# A nanobody against a DUF6950 family protein, edit by edit

The target is a DUF6950 family protein from the Rhizobium/Agrobacterium group.

Target sequence: MTGSLEDALRAHIEATGTTPCEWGKSDCTSFAAAWIETVHGRPVKRPRWKSKERAMALIKKRGSLLDLWSDVLGDFGLLRGMDGMVPEPGDVGLINTHLAGVVGGIFVKPHLFAWRGEPFGTRLMHIRSFEAFWSIR

Starting nanobody, numbered sequentially along the chain: EVQLQASGGGLVQPGGSLRLSCAASGITSSTWLLSWYRQAPGKQREVVATIDDRGDTDYQDSVEGRFTISRDMAKNTVYLQMNSLKPEDTAVYFCNAFLLEHLRYDYWGQGTQVTVSS

A model of the two together, with the target as the first chain:
Amino acid sequence: MTGSLEDALRAHIEATGTTPCEWGKSDCTSFAAAWIETVHGRPVKRPRWKSKERAMALIKKRGSLLDLWSDVLGDFGLLRGMDGMVPEPGDVGLINTHLAGVVGGIFVKPHLFAWRGEPFGTRLMHIRSFEAFWSIR
Amino acid sequence: EVQLQASGGGLVQPGGSLRLSCAASGITSSTWLLSWYRQAPGKQREVVATIDDRGDTDYQDSVEGRFTISRDMAKNTVYLQMNSLKPEDTAVYFCNAFLLEHLRYDYWGQGTQVTVSS
Repeated sequence: MTGSLEDALRAHIEATGTTPCEWGKSDCTSFAAAWIETVHGRPVKRPRWKSKERAMALIKKRGSLLDLWSDVLGDFGLLRGMDGMVPEPGDVGLINTHLAGVVGGIFVKPHLFAWRGEPFGTRLMHIRSFEAFWSIR
Repeated sequence: EVQLQASGGGLVQPGGSLRLSCAASGITSSTWLLSWYRQAPGKQREVVATIDDRGDTDYQDSVEGRFTISRDMAKNTVYLQMNSLKPEDTAVYFCNAFLLEHLRYDYWGQGTQVTVSS
């Protein structure tokens, strides 16, 4: 395997750097799901939505974005990180932001997070904490 | 080779202002972050402001509204305008670069001391 996980992650982030952030197509959940599918070569079964309003209704019905991601990623077979562990490059997870609330994305480093921000592109953000992460391996 | 040169620190009274500069060279990547970090005595180094290759900015909560990060592409320089300075802003400030093409590496400049004191 000459292409590293890091090379694939760089390519994934670059490929999404100029695309519109569209609910249901290229939002934060879709960004992480596409990454998981790239790494594992099989689909992530997950709820779909076509609007922000429908996404938020679905999340509320599940309880939270954490509950939704826990169900979906658990069913896929990803291990959730334990207390005291730090994410590794490529792991997916959830962080809490003051502006947008809880958002999903991909860890580039334990304290550097890639995520889909409106209106377009993939952004890198320094973080001090996370809500949860799941091993990409 | 990426090189970062930070300057502009000093002693200032509470409520005063300072402007830090970070001269950056050797950044050839199209995707990057330039950040200001600070480290107060006895504290861990923390990010205070970030600007990316698209001009998007992000700030630590404690400095938002008081600090402004900006860039001059012609001079390859990033600035941190620090207004309404408080004693708790006292720290050594560092310039940092992250390049997506060098995902495993961070690049650091030398620190510049900021002291806010009567």

All structures and binding outcomes here are computed predictions, not measurements.

## Arginines and leucines of the binding loops

Round 1 tries p.Arg54Tyr, and for this variant the predicted affinity declines. In the binder's CDR2 loop, Arg54 hydrogen-bonds to the backbone of target Gly17 and rests against target Phe120. Tyrosine may be unable to reproduce that arrangement, but the variant cannot be placed reliably on the target, so its contacts are unknown. The starting design remains the template, the best design so far and the basis for the next edit.

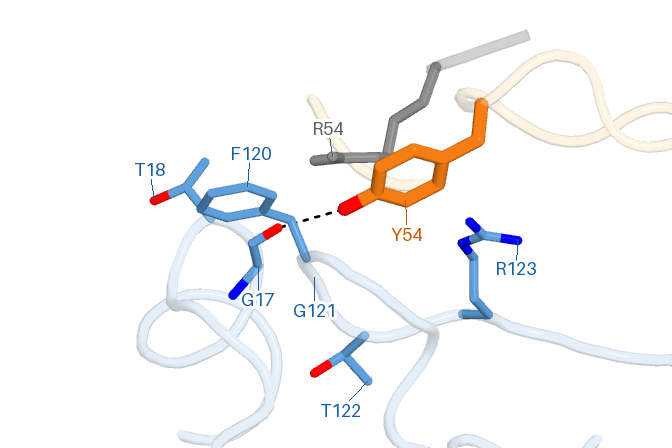
The p.Arg54Tyr edit near target Gly17, Phe120 and Arg123, with the old side chain gray, the new one orange and target residues blue. Only one of the repeated predictions is pictured each time, with dashes for its possible hydrogen bonds; some don't hold up in repeat predictions, and the text doesn't count them.

Introduced in round 2, p.Arg104Ser has essentially no effect on predicted binding. This CDR3 position trades packing and a salt bridge with target Glu6 for a hydrogen bond to the same residue, while binder Arg54 gains a bond to the backbone of target Phe120. The charge pair seems replaceable, but the template keeps Arg104.

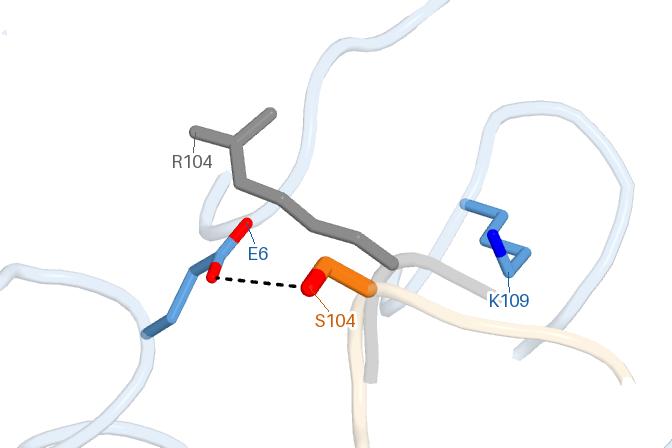
The p.Arg104Ser edit beside target Glu6 and Lys109.

In round 3's p.Leu33Pro + p.Arg104Lys variant, modelled recognition of the target is far poorer. In the template, CDR1's Leu33 lies against target Leu124; the variant yields no trustworthy complex. Lysine preserves the positive charge facing target Glu6, whereas proline removes a backbone hydrogen-bond donor and can distort a strand. Proline is thus the likelier cause, though it is not tested alone. Both edits are dropped.

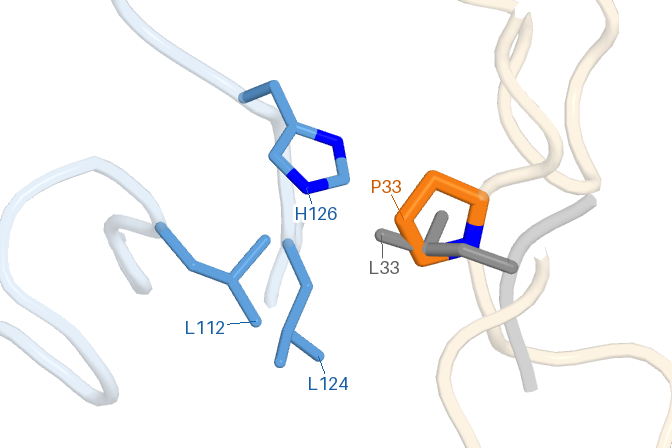
The p.Leu33Pro edit near target Leu112, Leu124 and His126.

Round 4's p.Leu100Lys variant is expected to lose affinity. Leu100, in CDR3, covers Arg10, Ile13 and Glu14 on a target helix. Lysine could in principle pair with that glutamate, but it would also bring a charge near the arginine and the nonpolar isoleucine. Without a dependable model of the variant, this explanation is tentative. Leu100 stays.

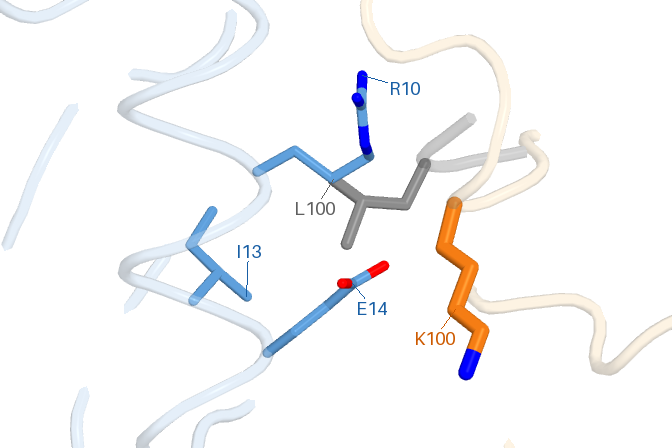
The p.Leu100Lys edit beside target Arg10, Ile13 and Glu14.

## CDR2 and the target strand around Leu124

With p.Asp52Asn in place in round 5, the binder is predicted to outperform the template. Binder Asp52 has no stable target contact, whereas Asn52 hydrogen-bonds to the backbone of target Leu124. An amide can donate a hydrogen bond where a carboxylate cannot, which plausibly suits an exposed strand backbone.

The surroundings shift too. Binder Thr31 takes over from Leu33 against target Leu124, and binder Arg54 bonds to the backbone of target Thr122. Binder Ser35 and Leu103 let go of target His126 and Val108, respectively. This variant becomes the template.

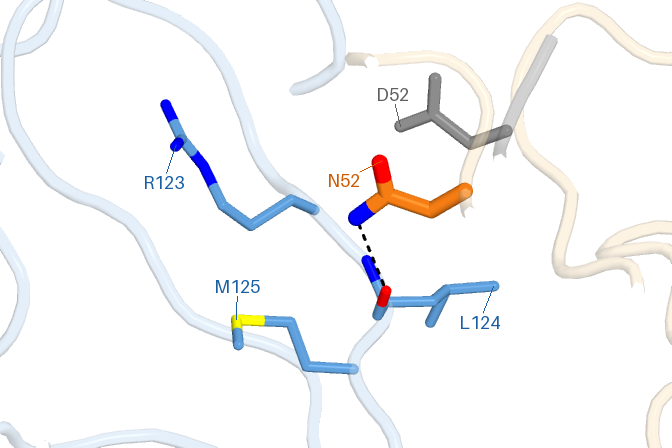
The p.Asp52Asn edit alongside target Arg123, Leu124 and Met125.

After p.Arg54Asp in round 6, the binder is predicted to bind far more loosely. Binder Arg54 sits close to the like charge of target Arg123, so an acid might seem attractive. Yet the arginine also bonds to the target backbone at Gly17, Phe120 and Thr122, and the short aspartate merely grazes Arg123. The lost reach probably outweighs any relief of repulsion, and the edit is discarded.

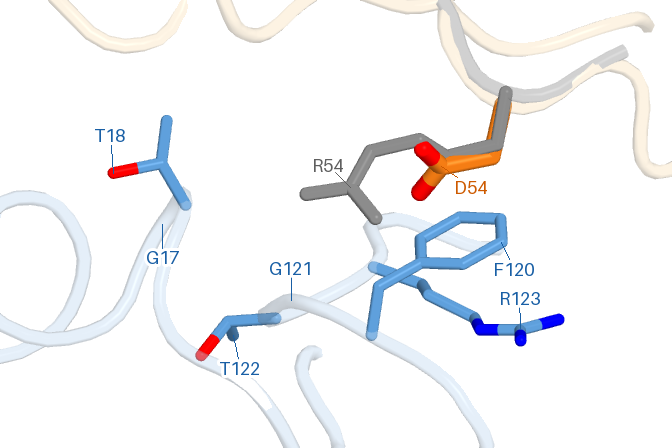
The p.Arg54Asp edit near target Gly17, Phe120, Thr122 and Arg123.

For round 7's p.Asp56Glu variant, the computed affinity holds steady. The longer acid keeps the salt bridge to target Arg123 and also leans against that residue. Either length appears to serve, and the template is unchanged.

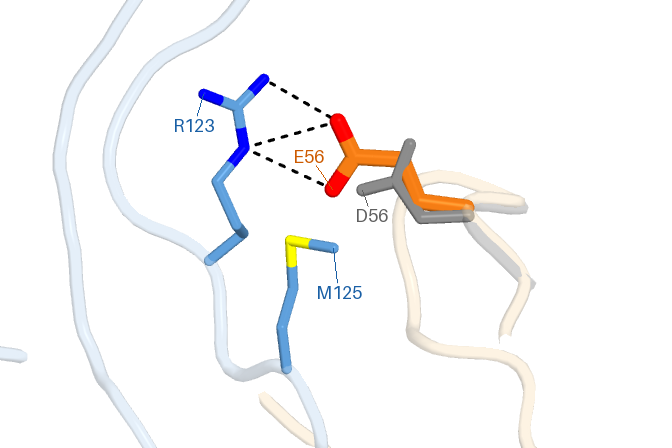
The p.Asp56Glu edit beside target Arg123 and Met125.

When introduced in round 8, p.Tyr59Asp + p.Leu100Tyr impairs predicted binding. Binder position 59 loses its backbone hydrogen bond to target Arg128, while Tyr100 covers the same helix residues as leucine. Binder Leu33 and Leu103 gain packing against target His126 and Val108, respectively. The lost bond may explain the decline, but the bulk of Tyr100 cannot be excluded. Neither edit is kept.

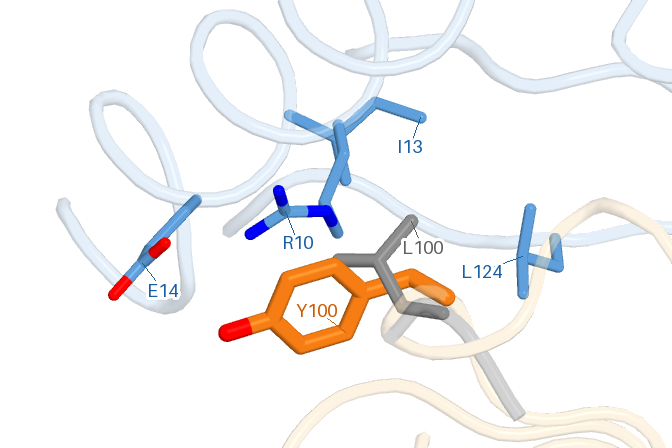
The p.Leu100Tyr edit near target Arg10, Ile13, Glu14 and Leu124.

In round 9's p.Asp56His + p.Tyr59Pro variant, predicted recognition is poorer. His56 only brushes target Arg123, where aspartate forms a salt bridge, and Pro59 loses the backbone bond to target Arg128. Binder Asn52 also releases target Leu124. CDR2 seems to loosen along the strand, though the two edits' shares cannot be separated. The template stands.

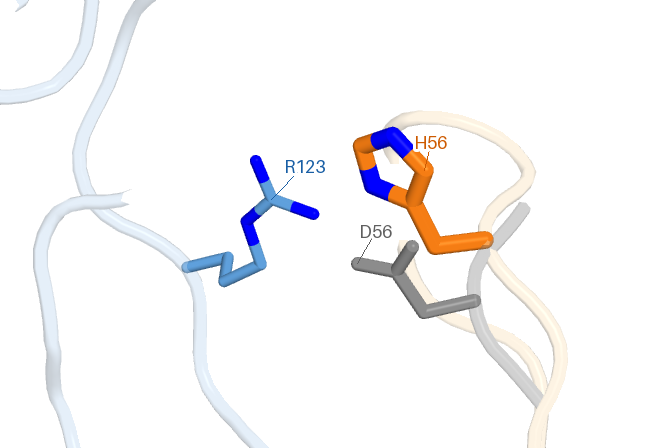
The p.Asp56His edit beside target Arg123.

Round 10's p.Leu33Asn + p.Arg54Ile variant is expected to lose affinity. Binder Leu33 makes only marginal contact in this template, whereas Asn33 meets target Leu112 and bonds to the backbone of target Leu124. Ile54 lies against target Gly121 and Arg123, but its side chain cannot replace arginine's hydrogen bonds. That loss may outweigh the new contacts, although neither edit is isolated. Both are set aside.

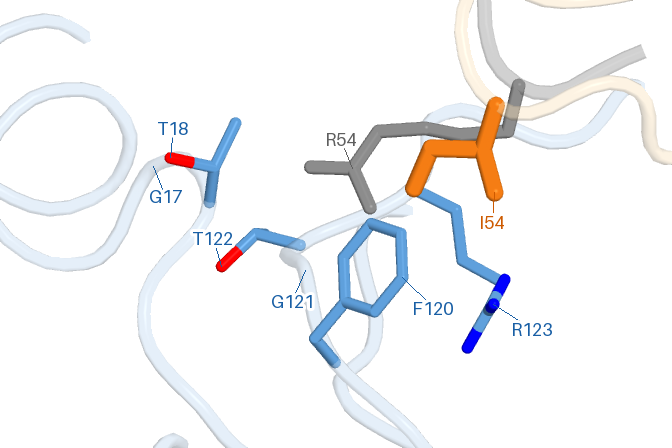
The p.Arg54Ile edit near target Gly17, Phe120, Gly121 and Arg123.

## CDR1 and CDR3 at the target helix

With p.Thr31Phe + p.Leu103Met in place in round 11, the binder outperforms the template in the predictions. Binder Thr31 touches target Leu124, whereas the larger Phe31 reaches target Ile13, Glu14 and Gly17. Met103 retains leucine's contacts with target Glu6, Leu9 and Arg10. Binder Arg54 and Leu100 lose packing against target Phe120 and Glu14, respectively. The ring's coverage of the helix is a plausible source of the gain, but the credit belongs to the pair, and both edits enter the template.

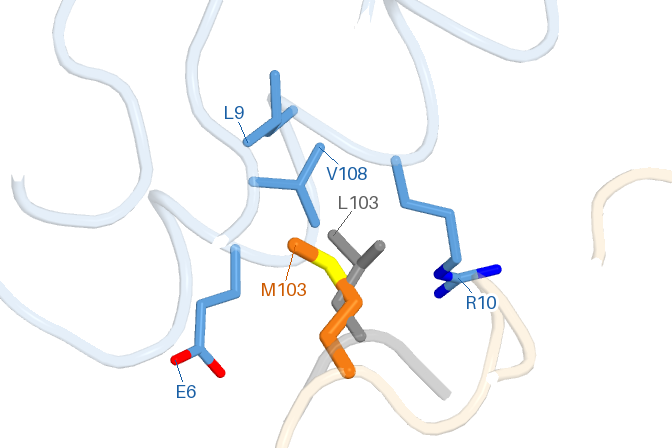
The p.Leu103Met edit among target Glu6, Leu9, Arg10 and Val108.

After p.Glu101Arg in round 12, the modelled binder likely binds tighter. Binder Glu101 hardly reaches target Arg10, while Arg101 forms a salt bridge with target Glu14, suggesting a better match of charges. Binder Phe31 shifts from target Gly17 to Thr122 and Leu124, now spanning helix and strand, and binder Met103 leaves target Leu9. Arg101 is carried forward.

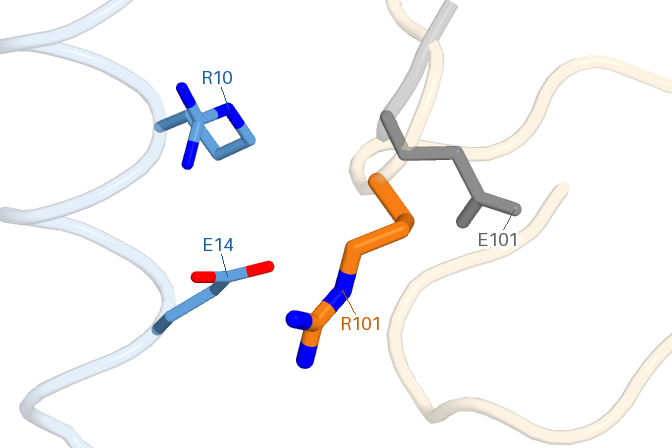
The p.Glu101Arg edit beside target Arg10 and Glu14.

For round 13's p.Phe31Ser + p.Met103Tyr variant, the predicted affinity declines. The small Ser31 keeps target Leu124 but gives up Ile13, Glu14 and Thr122, and binder Arg101 loses its salt bridge. Tyr103 adds packing and a hydrogen bond with target Asp7. The result fits a useful role for the Phe31 ring without proving it, and the template retains Phe31 and Met103.

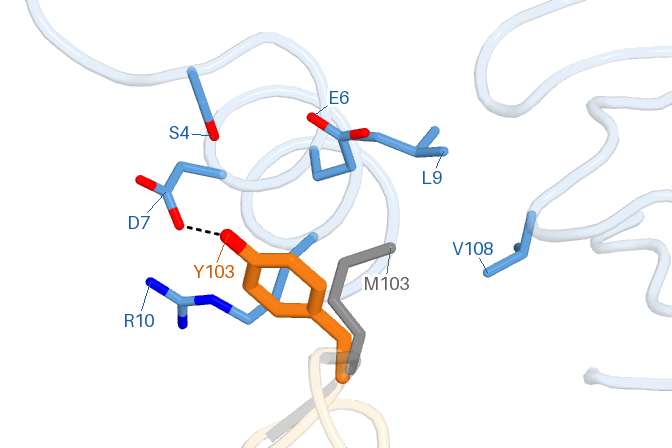
The p.Met103Tyr edit near target Glu6, Asp7 and Arg10.

## The target stretch from Phe120 to Leu124

Introduced in round 14, p.Trp32Tyr + p.Arg54Tyr leaves predicted binding about the same. Either ring at binder position 32 only skims target Leu124. Arg54 by now simply rests against target Arg123, while Tyr54 lies along target Phe120 through Arg123 and bonds to the backbone of Gly121. Binder Asp56 loses its packing against target Arg123. Tyrosine may be tolerated here, unlike in round 1, because arginine no longer has hydrogen bonds to give up. The pair is not adopted.

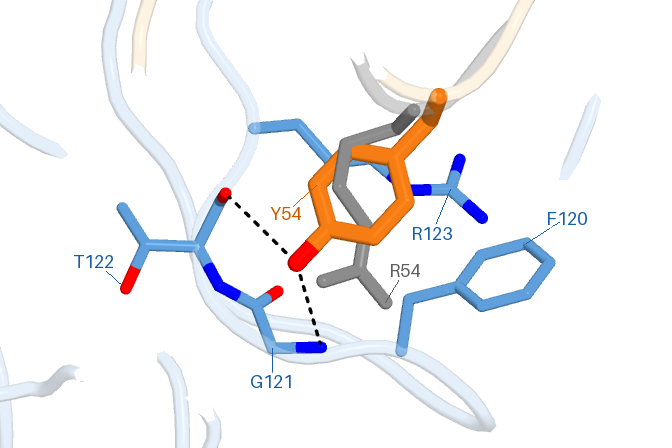
The p.Arg54Tyr edit alongside target Phe120, Gly121, Thr122 and Arg123.

In round 15's p.Trp32Tyr variant, modelled recognition is intact. Contact with target Leu124 remains faint. Binder Asp56 loses packing against target Arg123 and Met125, and binder Arg101 loses its bridge to target Glu14; the contacts do not explain why this costs so little. Since Tyr32 is neutral alone, Tyr54 is probably near neutral in round 14 too. The template keeps Trp32.

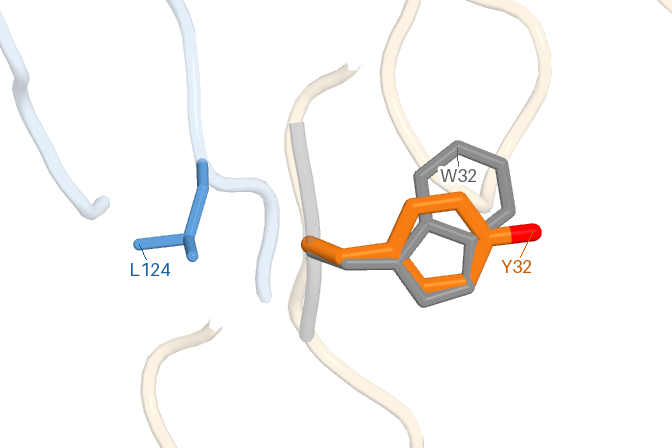
The p.Trp32Tyr edit beside target Leu124.

## The whole interface

The best design is that of round 12, carrying p.Thr31Phe + p.Asp52Asn + p.Glu101Arg + p.Leu103Met. It is predicted to bind far better than the start, and its interface is modelled with confidence.

Final sequence: EVQLQASGGGLVQPGGSLRLSCAASGITSSFWLLSWYRQAPGKQREVVATINDRGDTDYQDSVEGRFTISRDMAKNTVYLQMNSLKPEDTAVYFCNAFLLRHMRYDYWGQGTQVTVSS

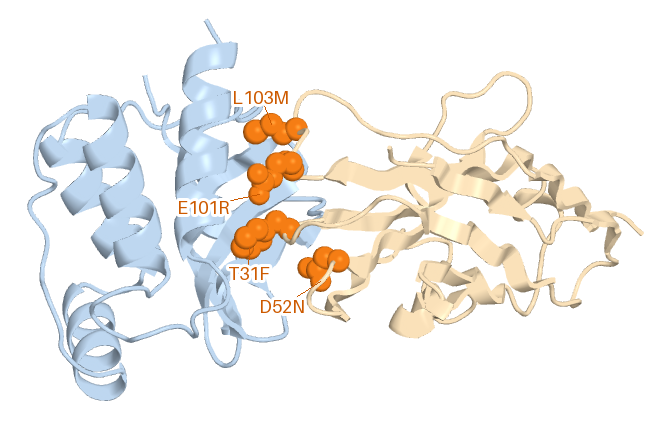
The final complex, with the target pale blue, the binder pale orange and side chains that differ from the start as orange spheres.

The predictions favor a binder that holds both the target's helix and its Leu124 strand. At the helix, they favor nonpolar side chains: a ring at binder position 31, leucine at 100 and methionine or leucine at 103, with arginine at 101 facing target Glu14. Along the strand, they favor an amide at binder position 52, an acid at 56 for target Arg123, and a preserved backbone bond from 59 to target Arg128. Position 54 appears to suit a long side chain capable of hydrogen bonding: arginine, or tyrosine in the later template only.

Binder Phe98 covers target Val108, Lys109, Leu112 and Leu124, and binder Asp58 and Asp106 pair with target Arg128 and Lys109, respectively, though no round tests them. Binder positions 32 and 104 tolerate tyrosine and serine, respectively. The predictions disfavor aspartate at 54 and lysine at 100 and, on the weaker evidence of paired edits, proline at 33 or 59, a small residue at 31 and loss of the acid at 56.